Fitting a minibinder to a DUF4178 domain-containing protein

An exposed strand edge needs hydrogen-bond partners, while a hydrophobic patch beside it needs cover from water, and a binder at this site must provide both amid acidic side chains. The target is a DUF4178 domain-containing protein from Gammaproteobacteria, and the binder is a 91-residue minibinder. All structures and changes in binding described here are predictions, not measurements.

Target sequence: MSLLKSLFRGRQETGRDTSRTLEHPKDLQLGDIIKFGFTGQQHLSNQSLRVEDINTCDLGGEQHKKTVFTLQGTGAEEIRLAVVDNGQGERIELGCPVFPEDVVRIFDQDAFIDLLDPETGVHHILERDSEPEPLTGWTASVYRQEAGHNAYYHSGDYRSRQLPDFEQDNAFSYYFLVSDDRQFGLEVQVYDGGRTNVYLLVYLPISRIEELWPGGA

Starting binder: MSLSKYFRIYIFERRDERGRDVYFIIFRDLEGESFSATAIYDPSKGRPNEYDIIIRDSKGNVLERFIGYAKSVDELVEVIEEVILEIKRRR

A model of the two together, with the target as the first chain:
């Protein structure tokens, strides 16, 4: 038995049942802990992260709803996780939020904004200018656009519930780009009024998860 | 919220390690020209609604720097938009 399992059980703060089976990240709940083995990404390799929030993106109705887990480690950075099919089978999609100063260091500003212009009608290609050191292992050299359409953000977990009716303030323009080997992605969300979120994505096989611990039990 | 009739607007926000609110805002006009603005609010100065604003062209050259006042992000965008429109008129 690993020392982490012993320490984790000793740190329980609730009377929840610790016998809960957790063998797949699709079944993560608030307070659960996920440990990654060796990866190529800064701030992810060999880290244990706690599920701090669960939300849902509607990328095309009930058949395309995506559960998004917000993970928090010991550092300041948040990592988001989803279980997806990246076109090569089931993968863990890990997302790192990108600050504006890094966006324009990674990509040419005009090229990035051209991606978001709805009137071009062209499948965009973005080339990386540089990879900032804190983002080591998070970027590819070239990204090709695969999607651009309306989507909706829903606060909360809708794995066992129907999505609510959309509201104007939770709608966003969704842009998704992927590397040729399908191991890296870029997601951009543009909300009404112009609020813009950018995530660098990596796709890992489920086997990169070293261990899962039920939380709160 | 609707887009400006002069620009498509993209707003990025973060809080820096000194607790300042930092907005980076891209303005793309209908002809495809882009401008960016960085607007910083520093709560430690005790000057509510006061932003230090830098406007740049798409190559990063500084076009204007000024102090602006805004009670909301929408008002901040309007303040910056008026300055960008003035810069364009002078050319």

Each design is made from the parent, the best binder so far, and compared with it. Residues named with numbers above 91 belong to the target, and the rest to the binder.

1. What does Ser2Arg do at a binder loop position that has no steady contact with the target? The design is predicted to bind far better and becomes the parent. Arg2 lies against target Gly193 and hydrogen-bonds to its backbone, while Met1 gives up its own bond there. The longer side chain probably helps by reaching a loop that serine cannot.

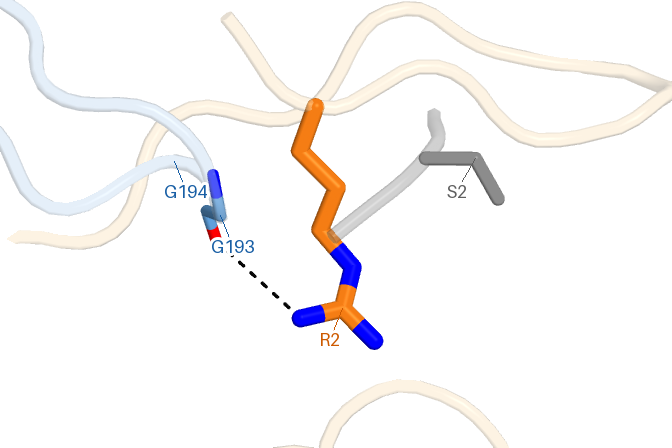
Ser2Arg near target Gly193 and Gly194, with the old binder laid onto the new pose, the old side chain gray, the new one orange and target residues blue. Here and below, any dashes link polar atoms that lie close in one sampled model; the discussion ignores those that don't recur across predictions.

2. How does Arg14Tyr + Val73Ile fare, given that Arg14, on the first strand, touches target Phe99 and Pro100 and forms a salt bridge with Glu101, while helical Val73 has no lasting target contact? Predicted affinity falls. Tyr14 hydrogen-bonds to Glu101, but the pose shifts and Arg2 loses its bond to Gly193. That rearrangement may be the cost, though neither change is tested alone.

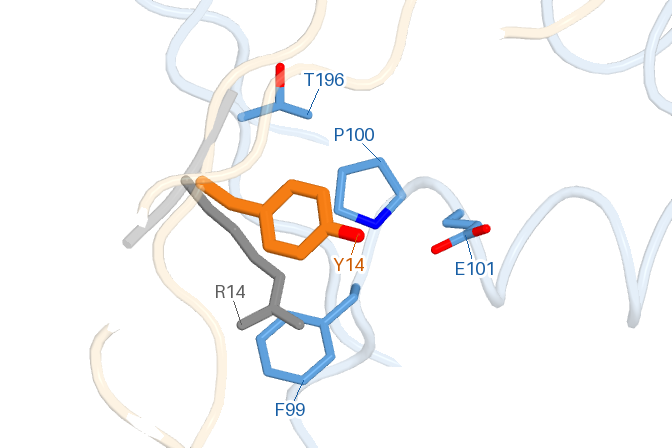
Arg14Tyr near target Phe99, Pro100 and Glu101, with the old binder laid onto the new pose.

3. On the first strand, Arg8 pairs with target Asp117 and touches Pro118, while Phe12 sits among Pro100, Phe112, Thr196 and Val198. What follows from Arg8Tyr + Phe12Trp? The pair is predicted to weaken binding greatly. Tyr8 makes no steady contact, and Trp12 keeps the same neighbors. The lost salt bridge, the bulkier ring or both could be responsible.

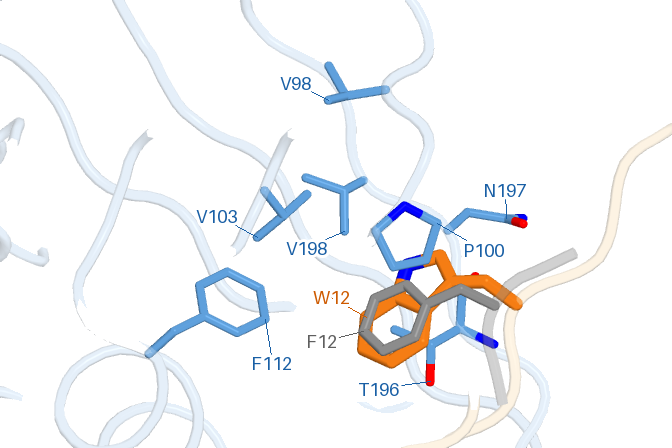
Phe12Trp among target Pro100, Phe112, Thr196 and Val198.

4. Tyr10, also on the first strand, rests on target Ile113, Leu116 and Val190. What happens with Tyr10Lys? This design is predicted to bind far worse. No reliable pose emerges, so contacts cannot explain the result, but a flexible, charged chain plausibly covers this nonpolar surface less well than a ring.

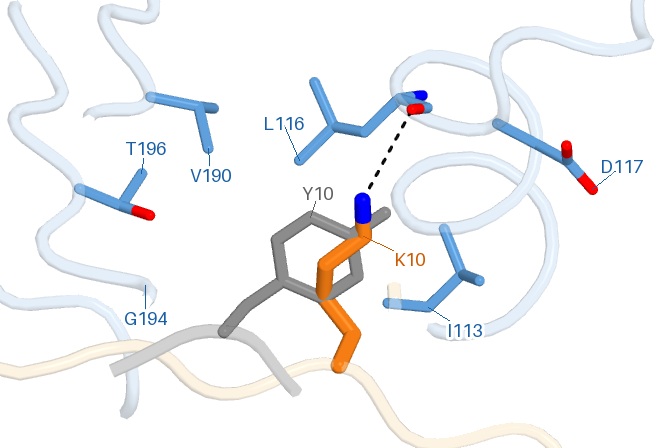
Tyr10Lys near target Ile113, Leu116 and Val190.

5. Can Phe12His put a polar ring where phenylalanine meets target Pro100, Phe112, Thr196 and Val198? The change is computed to be strongly unfavorable. His12 hydrogen-bonds to the backbone of Val98 and Thr196 but leaves Phe112, and Met1 and Arg2 lose bonds to the target. The new bonds may not repay those losses and the burial of a polar ring.

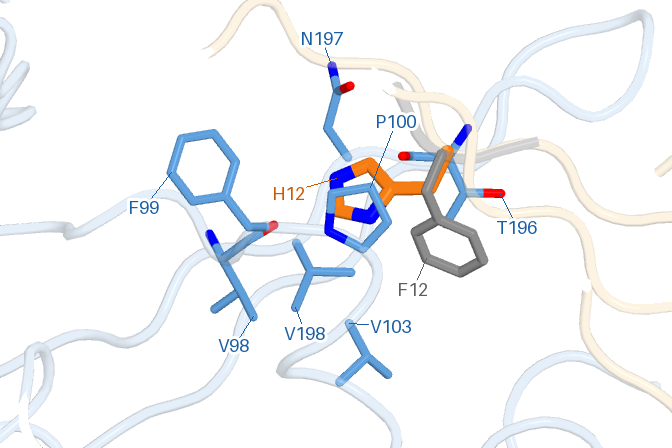
Phe12His among target Val98, Pro100, Thr196 and Val198.

6. What comes of Arg2Tyr + Lys59Ser, which replaces the arginine bonded to target Gly193 and a loop lysine with no steady target partner? Predicted affinity falls sharply. Tyr2 still touches Gly193 but makes no hydrogen bond to it. Position 2 is the likelier cause, although a contribution from Lys59Ser cannot be excluded.

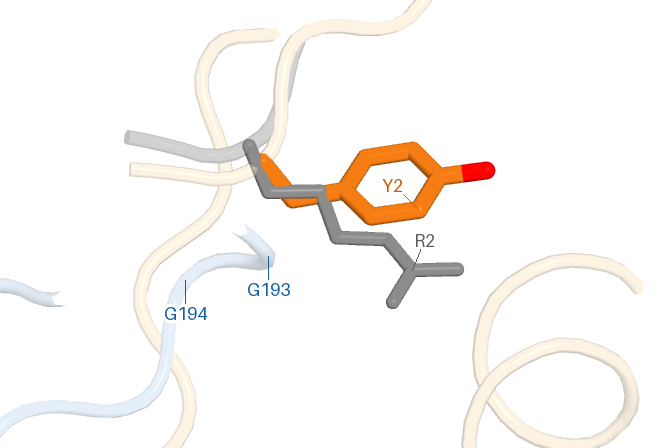
Arg2Tyr beside target Gly193 and Gly194.

7. Ile26, on the second strand, contacts target Gln109 and Ile113. Does moving its branch point with Ile26Leu matter? The change is predicted to strengthen binding and joins Arg2 in the parent. Leu26 keeps both neighbors and adds Phe112, while binder Ser34 gains a hydrogen bond to Gln109. Leucine's shape seems to fit this target helix better.

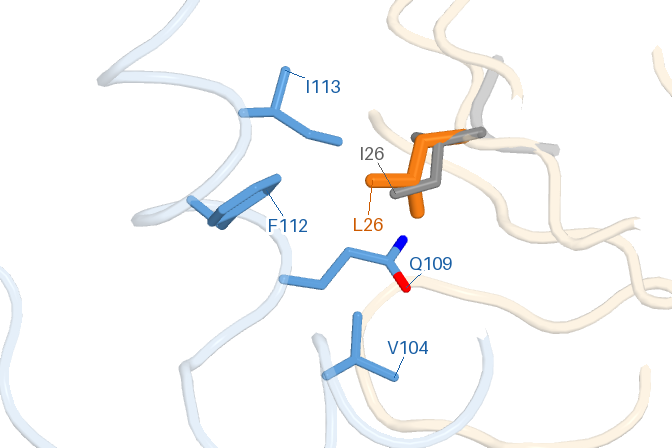
Ile26Leu against target Gln109, Phe112 and Ile113.

8. What if Leu26Gln places an amide where leucine touches target Gln109, Phe112 and Ile113? The design is predicted to bind much worse. Gln26 retains only Ile113, and the Ser34 hydrogen bond disappears. Taken with the isoleucine comparison, this suggests that both nonpolar character and shape matter here.

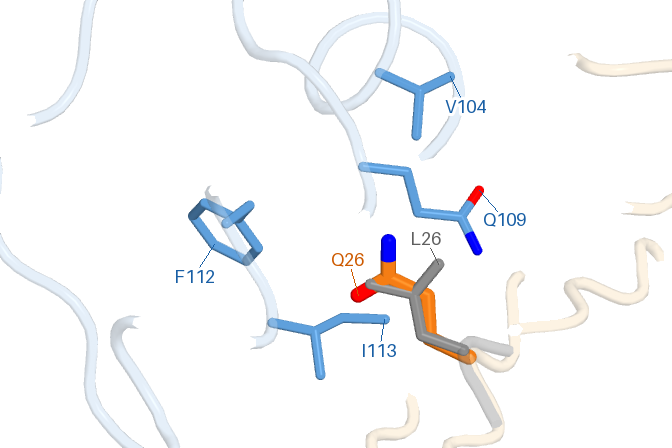
Leu26Gln near target Gln109, Phe112 and Ile113.

9. Ile9, on the first strand, only grazes target Gly194. What does a larger side chain bring in Ile9Tyr? The change is computed to be unfavorable. Tyr9 merely brushes Gly193 and Gly194, and Met1 loses its backbone bond to target Tyr191. The ring may disturb the binder's N-terminus while adding little packing.

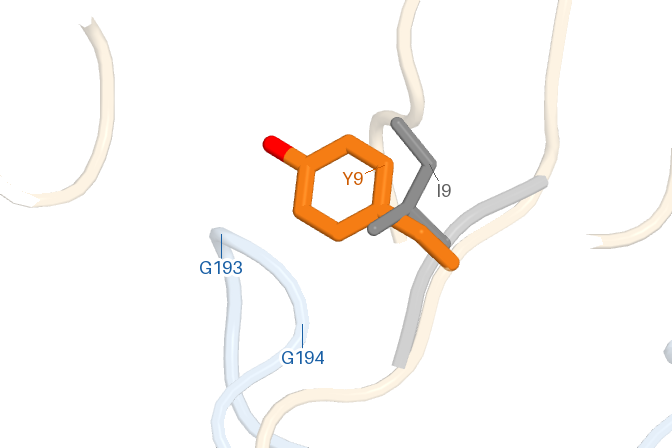
Ile9Tyr near target Gly193 and Gly194.

10. How does the interface take Arg14Ser + Phe24Gln, which replaces the salt-bridge partner of target Glu101 and a second-strand ring lying on Pro100 and Val104? Predicted affinity is about unchanged, and the parent stays. Ser14 still touches Phe99 and Pro100, Gln24 keeps Pro100, and binder Val22 and Leu26 pick up Pro100 and Val104, respectively. This repacking may offset the losses, and the salt bridge appears dispensable in this combination.

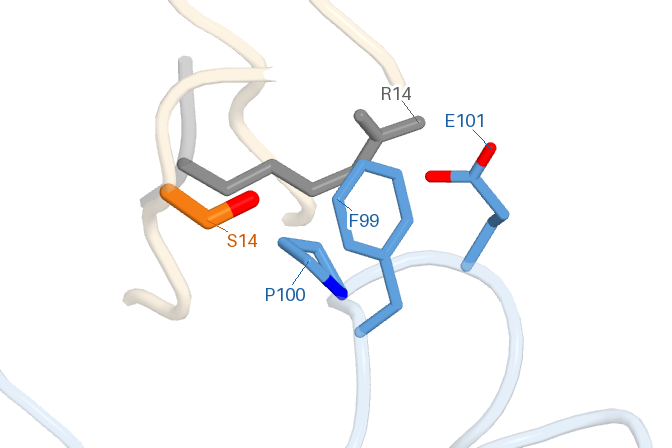
Arg14Ser beside target Phe99, Pro100 and Glu101.

11. In the current parent, Tyr10 touches target Leu116 and Val190 and hydrogen-bonds to the Leu116 backbone. Can a purely nonpolar side chain serve, as in Tyr10Ile? Predicted affinity falls steeply. Ile10 contacts Phe112, Ile113, Leu116 and Thr196, but the hydrogen bond and the Val190 contact are gone, and Leu26 loses Phe112. New hydrophobic neighbors apparently cannot replace tyrosine's reach and hydroxyl.

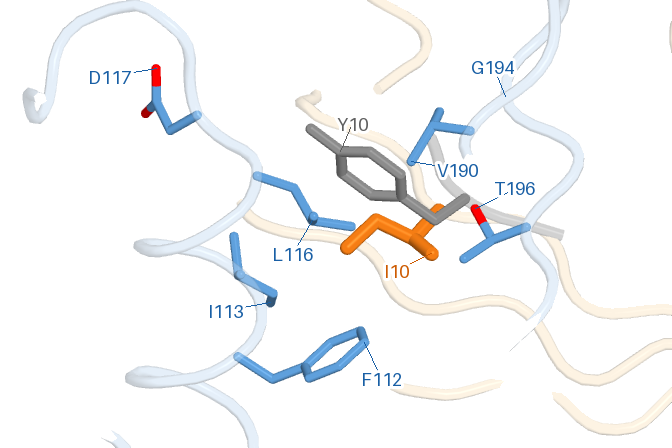
Tyr10Ile among target Phe112, Ile113, Leu116 and Val190.

12. What is the effect of Phe24Ile, which trades the ring on target Pro100 and Val104 for a branched chain? It is predicted to weaken binding. Ile24 touches Pro100 and Glu101 but misses Val104. Unlike in the Gln24 design, no other residue takes over that contact, which may explain the difference.

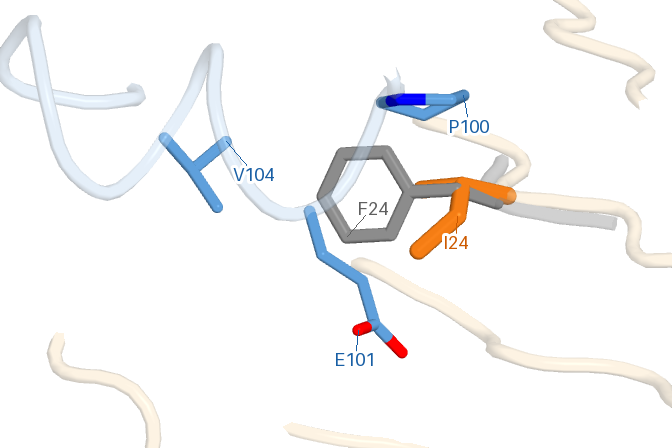
Phe24Ile near target Pro100, Glu101 and Val104.

13. Phe12 now meets target Pro100, Val103, Phe112, Thr196 and Val198. What happens when Phe12Ser removes the ring? The design is predicted to bind about as well as the parent, which is retained. Ser12 touches Pro100 and hydrogen-bonds to the Thr196 backbone. That bond may compensate for lost packing, and serine, unlike histidine, leaves the binder's N-terminal contacts intact.

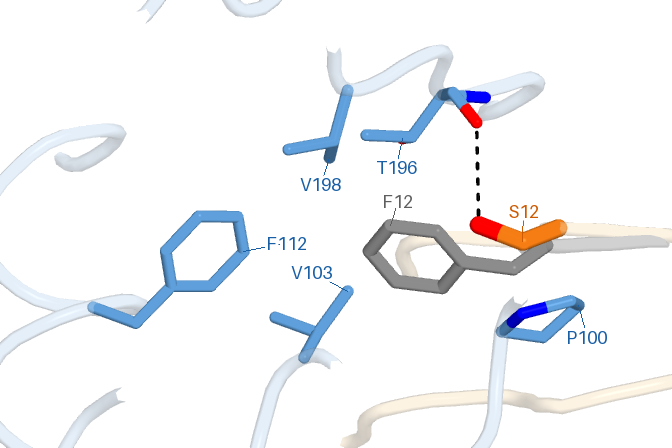
Phe12Ser among target Pro100, Val103, Phe112 and Thr196.

14. Both Phe12 and Phe24 lean on target Pro100, with the first also reaching residues such as Phe112 and the second Val104. What does Phe12Leu + Phe24Leu do? The design is predicted to bind better, and both changes enter the parent. Leu12 contacts Pro100, Val103 and Thr196, and Leu24 keeps Pro100 and Val104. Binder Arg14 gains a hydrogen bond to the Pro97 backbone, and Asp16 meets Phe99. Smaller nonpolar side chains may let the sheet settle more closely, though neither leucine can be credited alone.

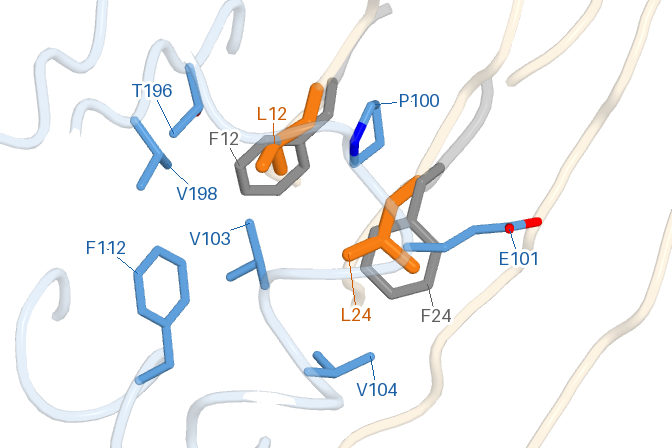
Phe12Leu + Phe24Leu near target Pro100, Val103, Val104 and Thr196.

15. Can Tyr10Glu stand in for the ring that lies on target Leu116 and Val190 and bonds to the Leu116 backbone? The change is computed to be unfavorable. Glu10 keeps touching Leu116 and hydrogen-bonds to Thr196, but Arg8 loses its salt bridge to Asp117. Like isoleucine, glutamate lacks tyrosine's backbone bond and Val190 contact, which probably contributes.

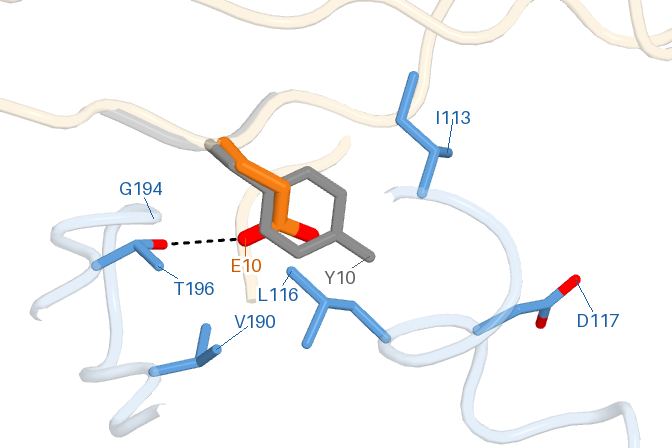
Tyr10Glu near target Leu116, Asp117, Val190 and Thr196.

The best of the series is design 14, which carries Ser2Arg + Phe12Leu + Phe24Leu + Ile26Leu. It is predicted to bind far better than the starting binder, and its interface is modelled with confidence.

Final binder: MRLSKYFRIYILERRDERGRDVYLILFRDLEGESFSATAIYDPSKGRPNEYDIIIRDSKGNVLERFIGYAKSVDELVEVIEEVILEIKRRR

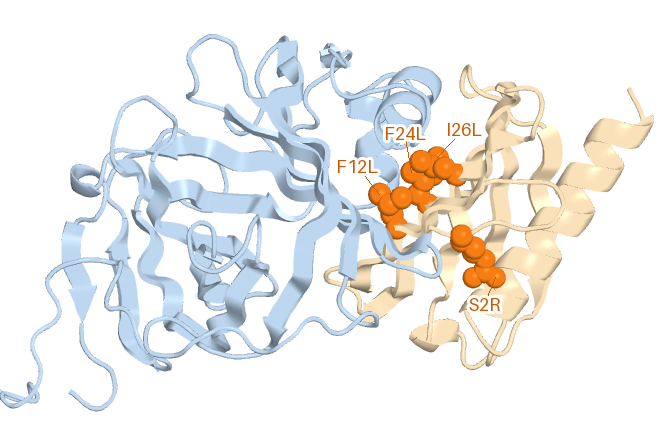
The whole final complex, with the target pale blue, the binder pale orange and side chains that differ from the start as orange spheres.

The predictions favor a binder that pairs with the target's backbone, through Ile11 to Gly194 and Thr196 and through Met1 to Tyr191 and Gly193, with arginine at position 2 beside that loop. Position 10 favors tyrosine, which combines nonpolar cover with a hydrogen bond, over lysine, isoleucine or glutamate. Leucine suits position 26 against the target helix, and leucines together at 12 and 24 suit the patch around Pro100, although serine is tolerated at 12. At the acidic rim, Arg8 pairs with target Asp117, and Arg28 with Asp110 and Asp114.

The predictions argue against tyrosine at 9, histidine at 12, isoleucine at 24 and glutamine at 26. Tyrosine at 2, 8 or 14 and tryptophan at 12 are also suspect, though each appears only alongside another change.